Designing a nanobody against a Nostocaceae methyltransferase

The starting design is a nanobody that lays its CDR3 loop along a strand of its target, a class I SAM-dependent methyltransferase from Nostocaceae. All structures here, and all verdicts on whether a mutation helps or harms binding, come from calculation rather than experiment.

Target: MGLSDKIVCCLEVPEGENYDTIICFDVLEHLPDPVECLLDFEQWLNPEGKMILNWYFFKGFNQEYPMHLDDPQVIEKFFMKLQSQFLEVFHPYHITGRCYRKLLN

Starting nanobody: QVQLQESGGGLVAAGGSLRLSCAASGNISNMMLAGWYRQAPGKERELVASIFSFGYTNYADSVKGRFTISRDNAKNTVYLAMASLKPEDTAVYYCAANFSPFILFRRITESLFNYWGQGTQVTVSS

Structure prediction before any mutation:
């Protein structure tokens, strides 16, 4: 599935504009390298903006989700990048998805 | 392919209540963002309330505390419970939705919604 292509190819962001909110659900586990999305999100997101994400990096005990990303090396890179560039913040619906803001430098 | 159908509109006395429903049909996934807009005669269409699949809601200041948006994800249905209705709530109410699993925006505007219902009339008599 070409979800990474859909995200990159379908988005034309005017130079100098930033977004206040990014929502990305049920996408990241379908990408070969989800770190690339984090790099894009970091560039697109306003300093005070937020992104709300979920993922399911698991193929299932009976291979219910055979196309899901579950490679430990790729997943580790993703979480290391997420933790290095973003701060998870409280929101009342954290069970459904997790909310992140940029780290202040 | 995706169709949104509103129901539950009608005539009600001031101070009364109504519940609007919006059902999505067709070959669809879950609604990531759904909302209710309204348009009174001679006025621009305005966002009344919106709700994300993960539960975040927004309300126009004019309806906060009186209106409640909710959803039933299993039925792909969104509701607007309207209480303490006032004559200025008289309008055609439109359901709107975005089904994309990936959305980015500065603020919620009409262009963020790519599916719209036909509208249902709500008339509040004084």
């Amino acid at each position: 599935m070409g979800l990474s292509d859909k995200i990159v190819c379908c988005l034309e962001v005017p130079e100098g504009e930033n977004y206040d909110t990014i929502i990305c659900f049920d996408v990241l586990e379908h990408l070969p390298d989800p770190v690339e999305c984090l790099l894009d999100f970091e560039q697109w997101l306003n300093p005070e903006g937020k992104m709300i994400l979920n993922w399911y990096f698991f193929k299932g005990f009976n291979q219910e989700y055979p196309m899901h990303l579950d490679d430990p090396q790729v997943i580790e890179k993703f979480f290391m990048k997420l933790q290095s560039q973003f701060l998870e913040v409280f929101h009342p619906y954290h069970i459904t998805g997790r909310c992140y803001r940029k780290l202040l430098n | 392919q995706v169709q949104l159908q509103e129901s539950g509109g009608g005539l009600v006395a001031a101070g009364g209540s109504l519940r609007l429903s919006c059902a999505a049909s067709g070959n669809i996934s879950n609604m990531m963002l759904a909302g209710w807009y309204r348009q009174a005669p001679g006025k621009e269409r305005e966002l009344v309330a919106s709700i994300f699949s993960f539960g975040y809601t927004n309300y126009a200041d004019s309806v906060k505390g009186r209106f409640t948006i909710s959803r039933d994800n299993a039925k792909n249905t969104v509701y607007l419970a309207m209480a303490s209705l006032k004559p200025e709530d008289t309008a055609v109410y439109y359901c709107a939705a975005n089904f994309s699993p990936f959305i980015l925006f500065r603020r919620i505007t009409e262009s963020l919604f790519n599916y719209w219902g036909q509208g249902t009339q709500v008339t509040v008599s004084s």

Numbering is sequential along each chain, not by an antibody scheme. Binder Pro101, Ile103 and Phe105 form backbone hydrogen bonds with target Phe25, Ile23, Thr21 and Asp20. Between them, binder Phe102 and Leu104 meet hydrophobic side chains, while Arg106 makes a salt bridge to target Glu17. Met32 of CDR1 and Phe52, Phe54 and Tyr56 of CDR2 cover the adjoining surface. The best design so far is called the parent.

Problem: What does Gly55→Tyr/Arg106→His do?

Solution: Computed binding goes down sharply, and no reliable pose emerges. Histidine may be unable to replace the salt bridge to target Glu17, or tyrosine may crowd a spot where glycine only grazes target Tyr93.

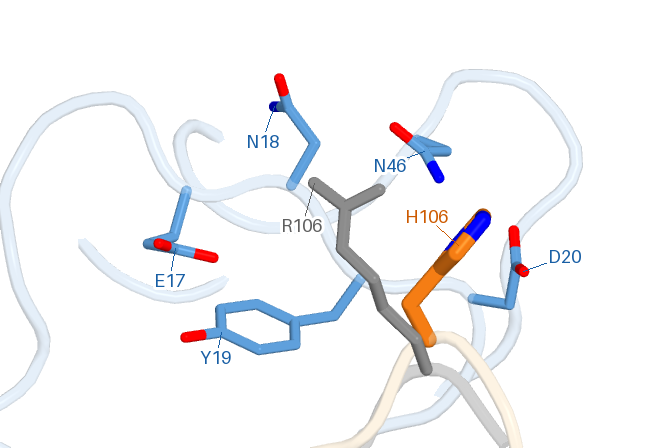
Arg106→His near target Glu17 and Asn18, with the old side chain gray, the new one orange and target residues blue. In every panel, a dashed line is a polar contact in that particular model; the text follows the consensus of the predictions, so the two can differ.

Problem: How does Gly55→Leu/Leu104→Lys fare?

Solution: It scores far below the parent and cannot be placed with confidence. Leu104 rests against target Leu11, Tyr19 and Ile22, where burying a charge is probably costly, though losing the glycine may also matter.

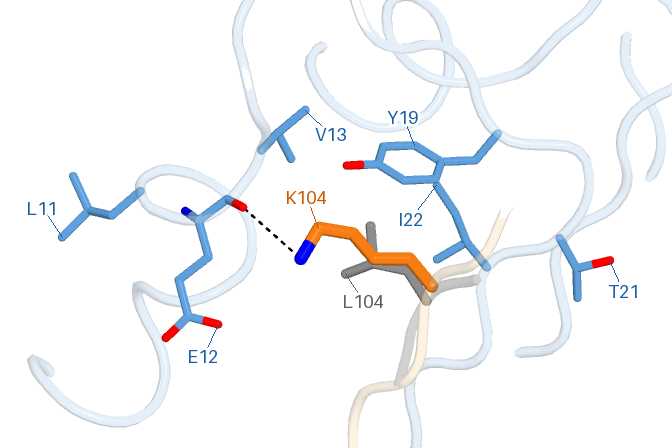
Leu104→Lys near target Leu11, Tyr19 and Ile22.

Problem: What happens with Phe105→Ala alone?

Solution: Predicted affinity decreases greatly, leaving the pose uncertain. Alanine could still make the backbone bonds, so the ring, which lies on target Thr21, seems important in its own right.

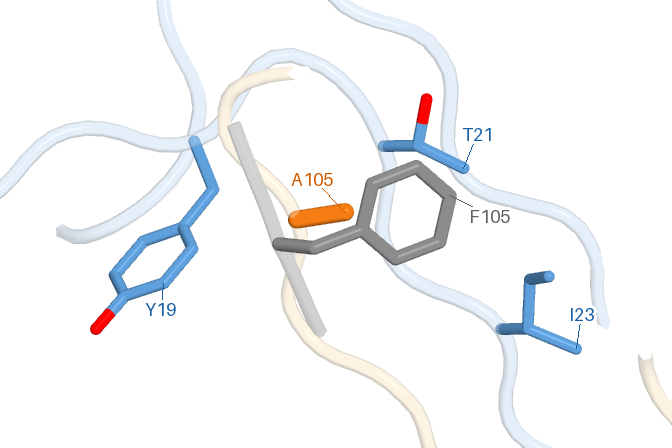
Phe105→Ala near target Thr21 and Ile23.

Problem: Where does Phe54→Met/Leu104→Asn rank?

Solution: Far lower, with no dependable pose. The variant removes a ring from target Ile23, Phe25 and Ile52 and puts a polar amide at a hydrophobic CDR3 position. Either could be responsible.

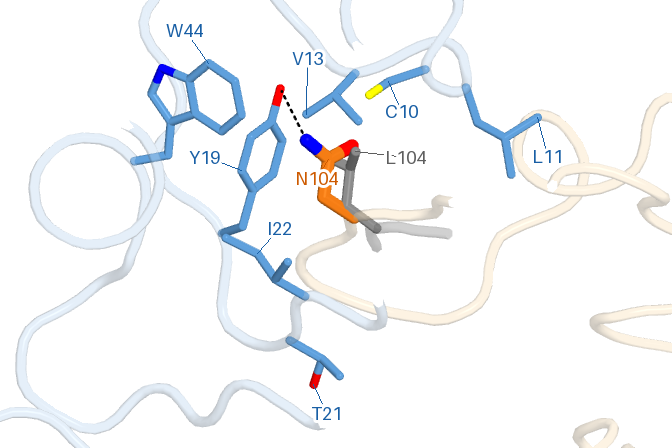
Leu104→Asn near target Leu11, Tyr19 and Ile22.

Problem: What about Leu104→Met?

Solution: Computed binding goes up, and this becomes the parent. Methionine keeps target Tyr19 and Ile22 and trades Leu11 for Trp44, on a helix. Its flexible, nonpolar chain may fit better, even though binder Tyr56 loses its contact with target Ile52 and its hydrogen bond to His91.

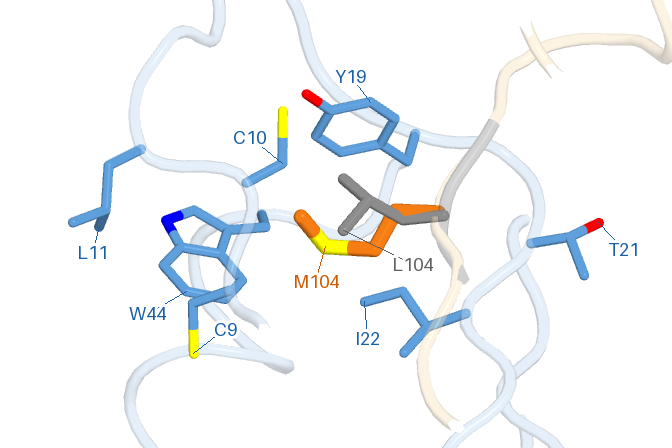
Leu104→Met near target Tyr19, Ile22 and Trp44.

Problem: How does Ile103→Val/Phe105→Arg compare with this parent?

Solution: The calculation strongly disfavors it and finds no trustworthy pose. Valine shortens a side chain touching target Ile23, and arginine replaces the ring on target Thr21 with a charge. The earlier alanine result makes position 105 the likelier culprit.

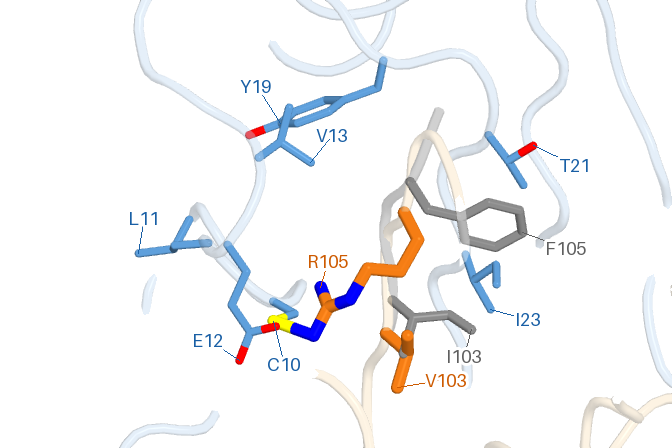
Ile103→Val/Phe105→Arg near target Tyr19, Thr21 and Ile23.

Problem: What follows from Ile103→Met/Arg106→Asn?

Solution: Predicted affinity increases, and both mutations are carried forward. In the parent, Arg106 only bonds to the backbone of target Asn18. Asparagine keeps that bond, adds another to the Asp20 backbone and nestles against Tyr19 and Asp20, suggesting that a short amide suits this spot. Met103 retains its backbone bond to target Ile23 but stops packing there, while binder Phe105 starts to. Neither mutation can be credited separately.

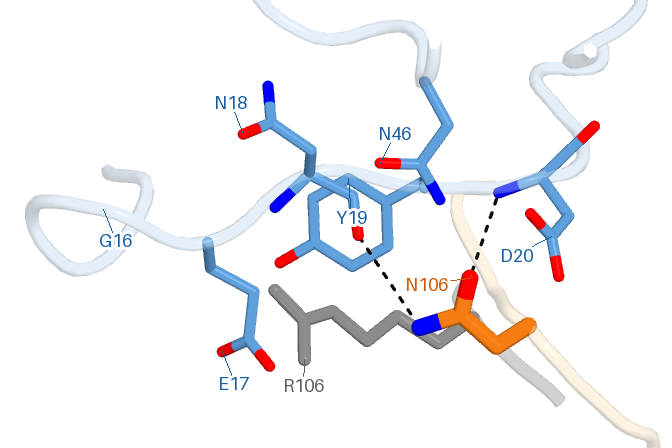
Arg106→Asn near target Asn18, Tyr19 and Asp20.

Problem: Which way does Gly55→Val/Phe105→Tyr go?

Solution: It ranks much lower. Tyrosine keeps the backbone bonds but loses target Ile23. Valine finds no lasting partner, and neighboring binder Phe54 loses target Ile23, Phe25 and Ile52, so replacing glycine may distort CDR2.

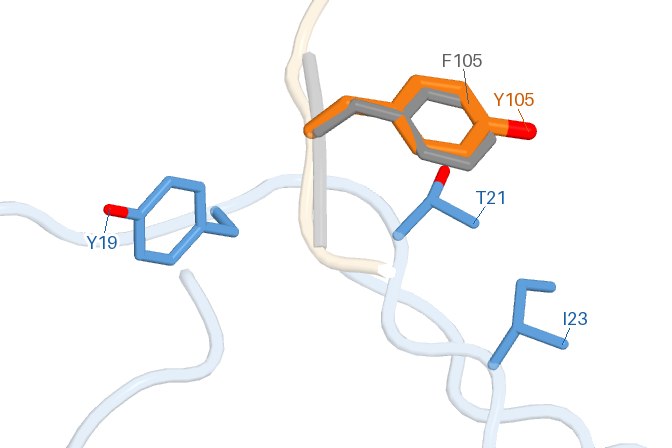
Phe105→Tyr near target Thr21 and Ile23.

Problem: What is the effect of Phe52→Trp/Phe102→Tyr?

Solution: Computed binding goes down steeply. Tryptophan touches target Ile23 as before. Tyr102 bonds to the backbone of target Ile7 but loses Cys9 and Phe41, perhaps because its hydroxyl draws the ring out of position. Binder Met32 and Tyr56 also shed contacts.

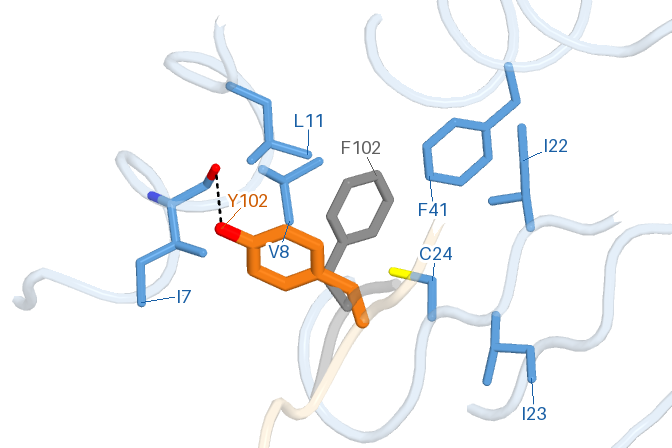
Phe102→Tyr near target Ile7, Leu11 and Phe41.

Problem: How does Phe54→Gln/Met103→Phe score?

Solution: Far below the parent. Glutamine keeps target Phe25 but gives up Ile23, Ile52 and His94. Phe103 settles on target Ile23 as binder Met32 and Phe105 leave it, so the new ring may simply displace useful packing.

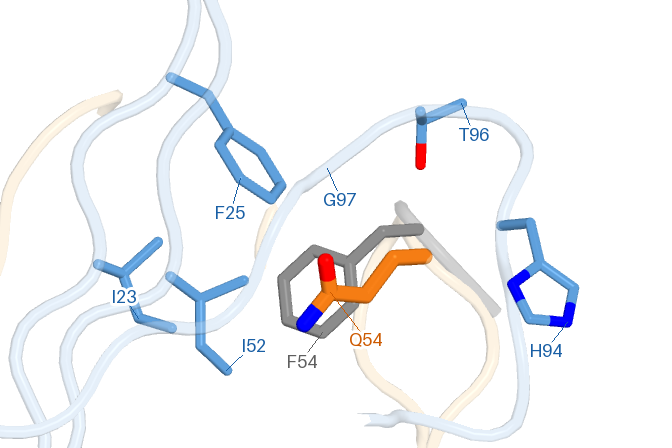
Phe54→Gln near target Ile23, Phe25 and Ile52.

Problem: And Phe54→Ile/Tyr56→Ser?

Solution: Predicted affinity decreases. Isoleucine keeps target Phe25 and Ile52, exchanging Ile23 and His94 for His91 and Ile95. Serine holds target Tyr93 but not His91. Binder Phe105 also leaves target Ile23, and poorer coverage there may explain the decline.

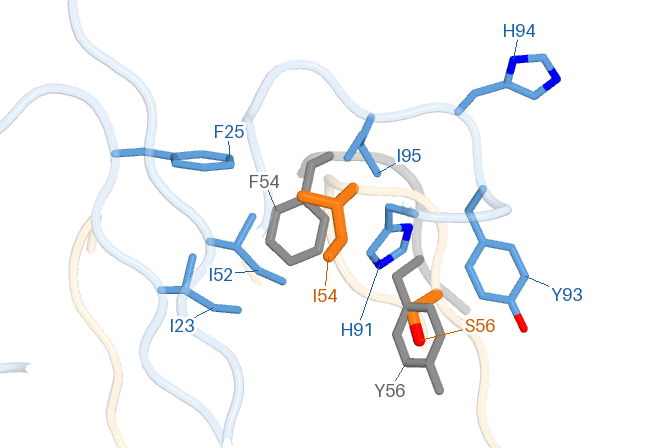
Phe54→Ile/Tyr56→Ser near target Phe25, Ile52, His91 and Tyr93.

Problem: What if Met103→Ile/Met104→Leu restores the original residues?

Solution: The variant ranks lower, so both methionines stay. The contacts do not explain why: position 103 still bonds to target Ile23, and position 104 meets target Val13, Tyr19, Ile22 and Trp44 either way.

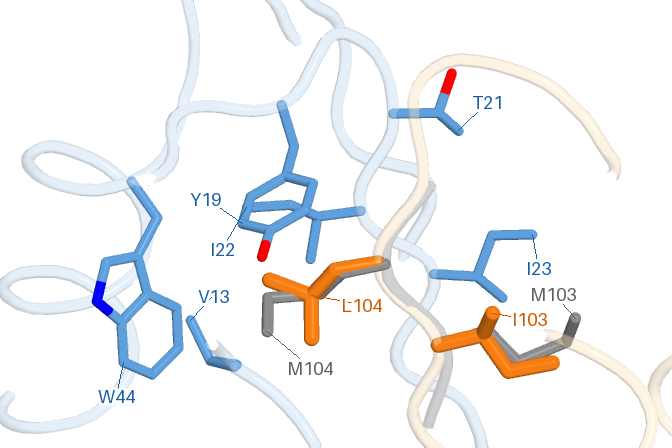
Met103→Ile/Met104→Leu near target Ile22, Ile23 and Trp44.

Problem: What does Ile28→Ser do in CDR1?

Solution: Computed binding is essentially unchanged, and the parent is kept. Neither side chain engages the target consistently, which probably accounts for the indifference.

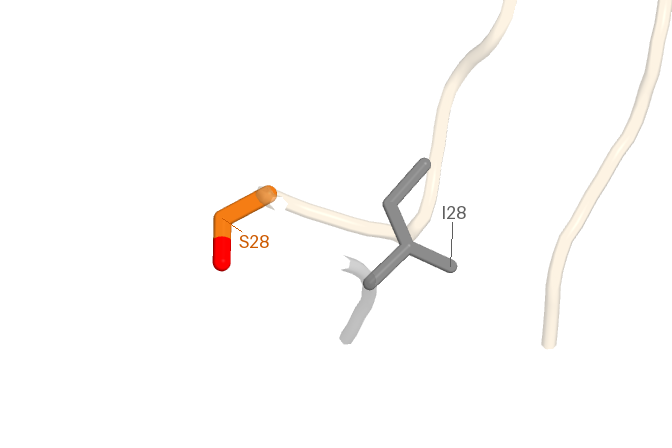
Ile28→Ser, with no target residue close enough to draw.

Problem: How is Pro101→Met/Asn106→Asp judged?

Solution: It is disfavored by the calculation. Methionine reproduces proline's contacts with target Phe25. Aspartate keeps the bond to the target Asp20 backbone but loses the Asn18 bond and the packing on Tyr19 and Asp20. It lacks asparagine's side-chain hydrogen-bond donor, and target Asp20 may repel its charge.

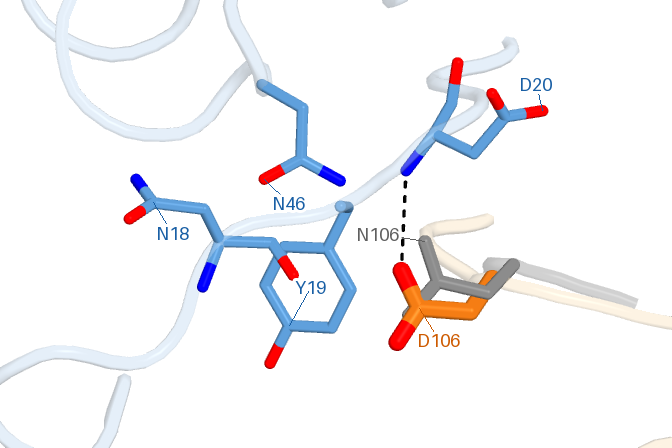
Asn106→Asp near target Asn18, Tyr19 and Asp20.

Problem: Where does Tyr56→Ser/Pro101→Arg land?

Solution: It scores above the parent and replaces it. Arginine preserves the backbone bond to target Phe25 and forms a salt bridge with Asp26, while binder Phe102 gains target Val8. Serine only brushes target His91 and Tyr93, where tyrosine rested. The charge pair is a plausible source of the gain, although arginine is not tested alone.

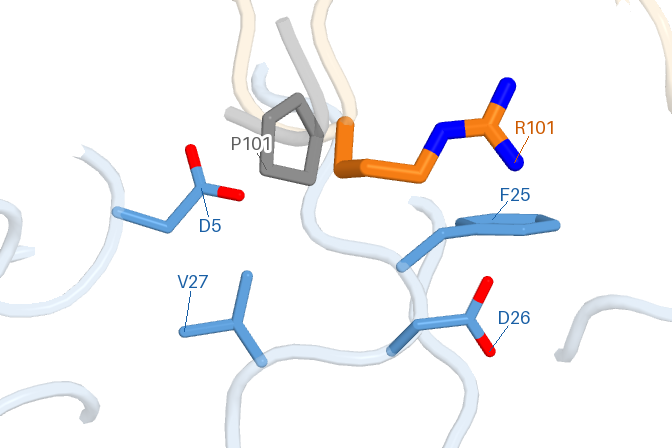
Pro101→Arg near target Phe25 and Asp26.

Problem: What comes of Phe102→Asn/Phe105→Ile?

Solution: Predicted affinity decreases greatly, and the parent stands. The nanobody shifts, and Asn102 bonds to the backbone of target Phe25 instead of packing among Val8, Leu11, Ile22, Cys24 and Phe41. Ile105 keeps its backbone bonds but no longer rests on target Thr21 and Ile23. Hydrogen bonds apparently cannot make up for the missing rings.

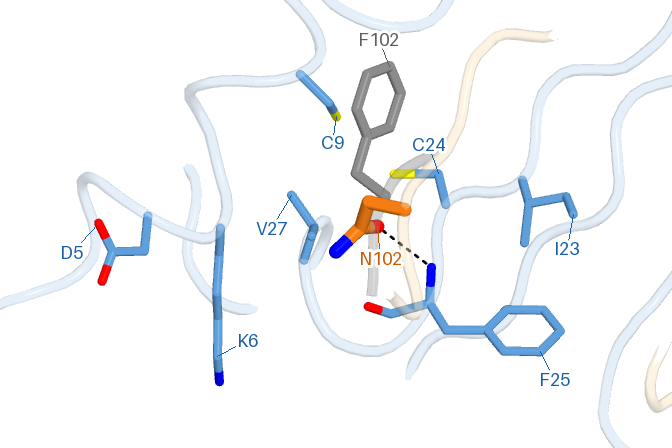
Phe102→Asn near target Cys24 and Phe25.

The best design carries Tyr56→Ser/Pro101→Arg/Ile103→Met/Leu104→Met/Arg106→Asn. It ranks far higher than the start, and its interface is predicted with confidence.

Final nanobody: QVQLQESGGGLVAAGGSLRLSCAASGNISNMMLAGWYRQAPGKERELVASIFSFGSTNYADSVKGRFTISRDNAKNTVYLAMASLKPEDTAVYYCAANFSRFMMFNRITESLFNYWGQGTQVTVSS

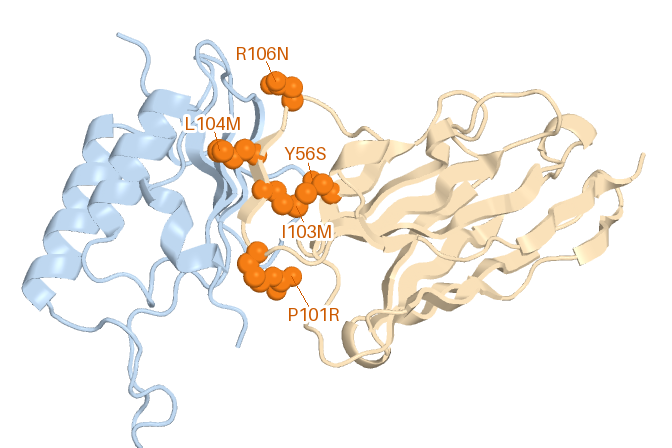
The final complex, with the target pale blue, the binder pale orange and side chains that differ from the start as orange spheres.

What, then, does this target want? The predictions favor a CDR3 whose backbone pairs with the target from Asp20 to Phe25, supported by phenylalanines at binder positions 102 and 105 and methionines at 103 and 104. At the ends of this stretch they favor polar residues: Arg101 facing target Asp26, and neutral Asn106 against the backbone of target Asn18 and Asp20. Alongside, binder Met32, Phe52 and Phe54 give hydrophobic cover to target Ile23, while position 56 can be small.

The clearest thing to avoid is removing the ring at binder position 105. With less certainty, because the mutations come in pairs, the predictions also disfavor polar side chains at 102 or 104, an acid at 106, and replacing Phe54 or Gly55.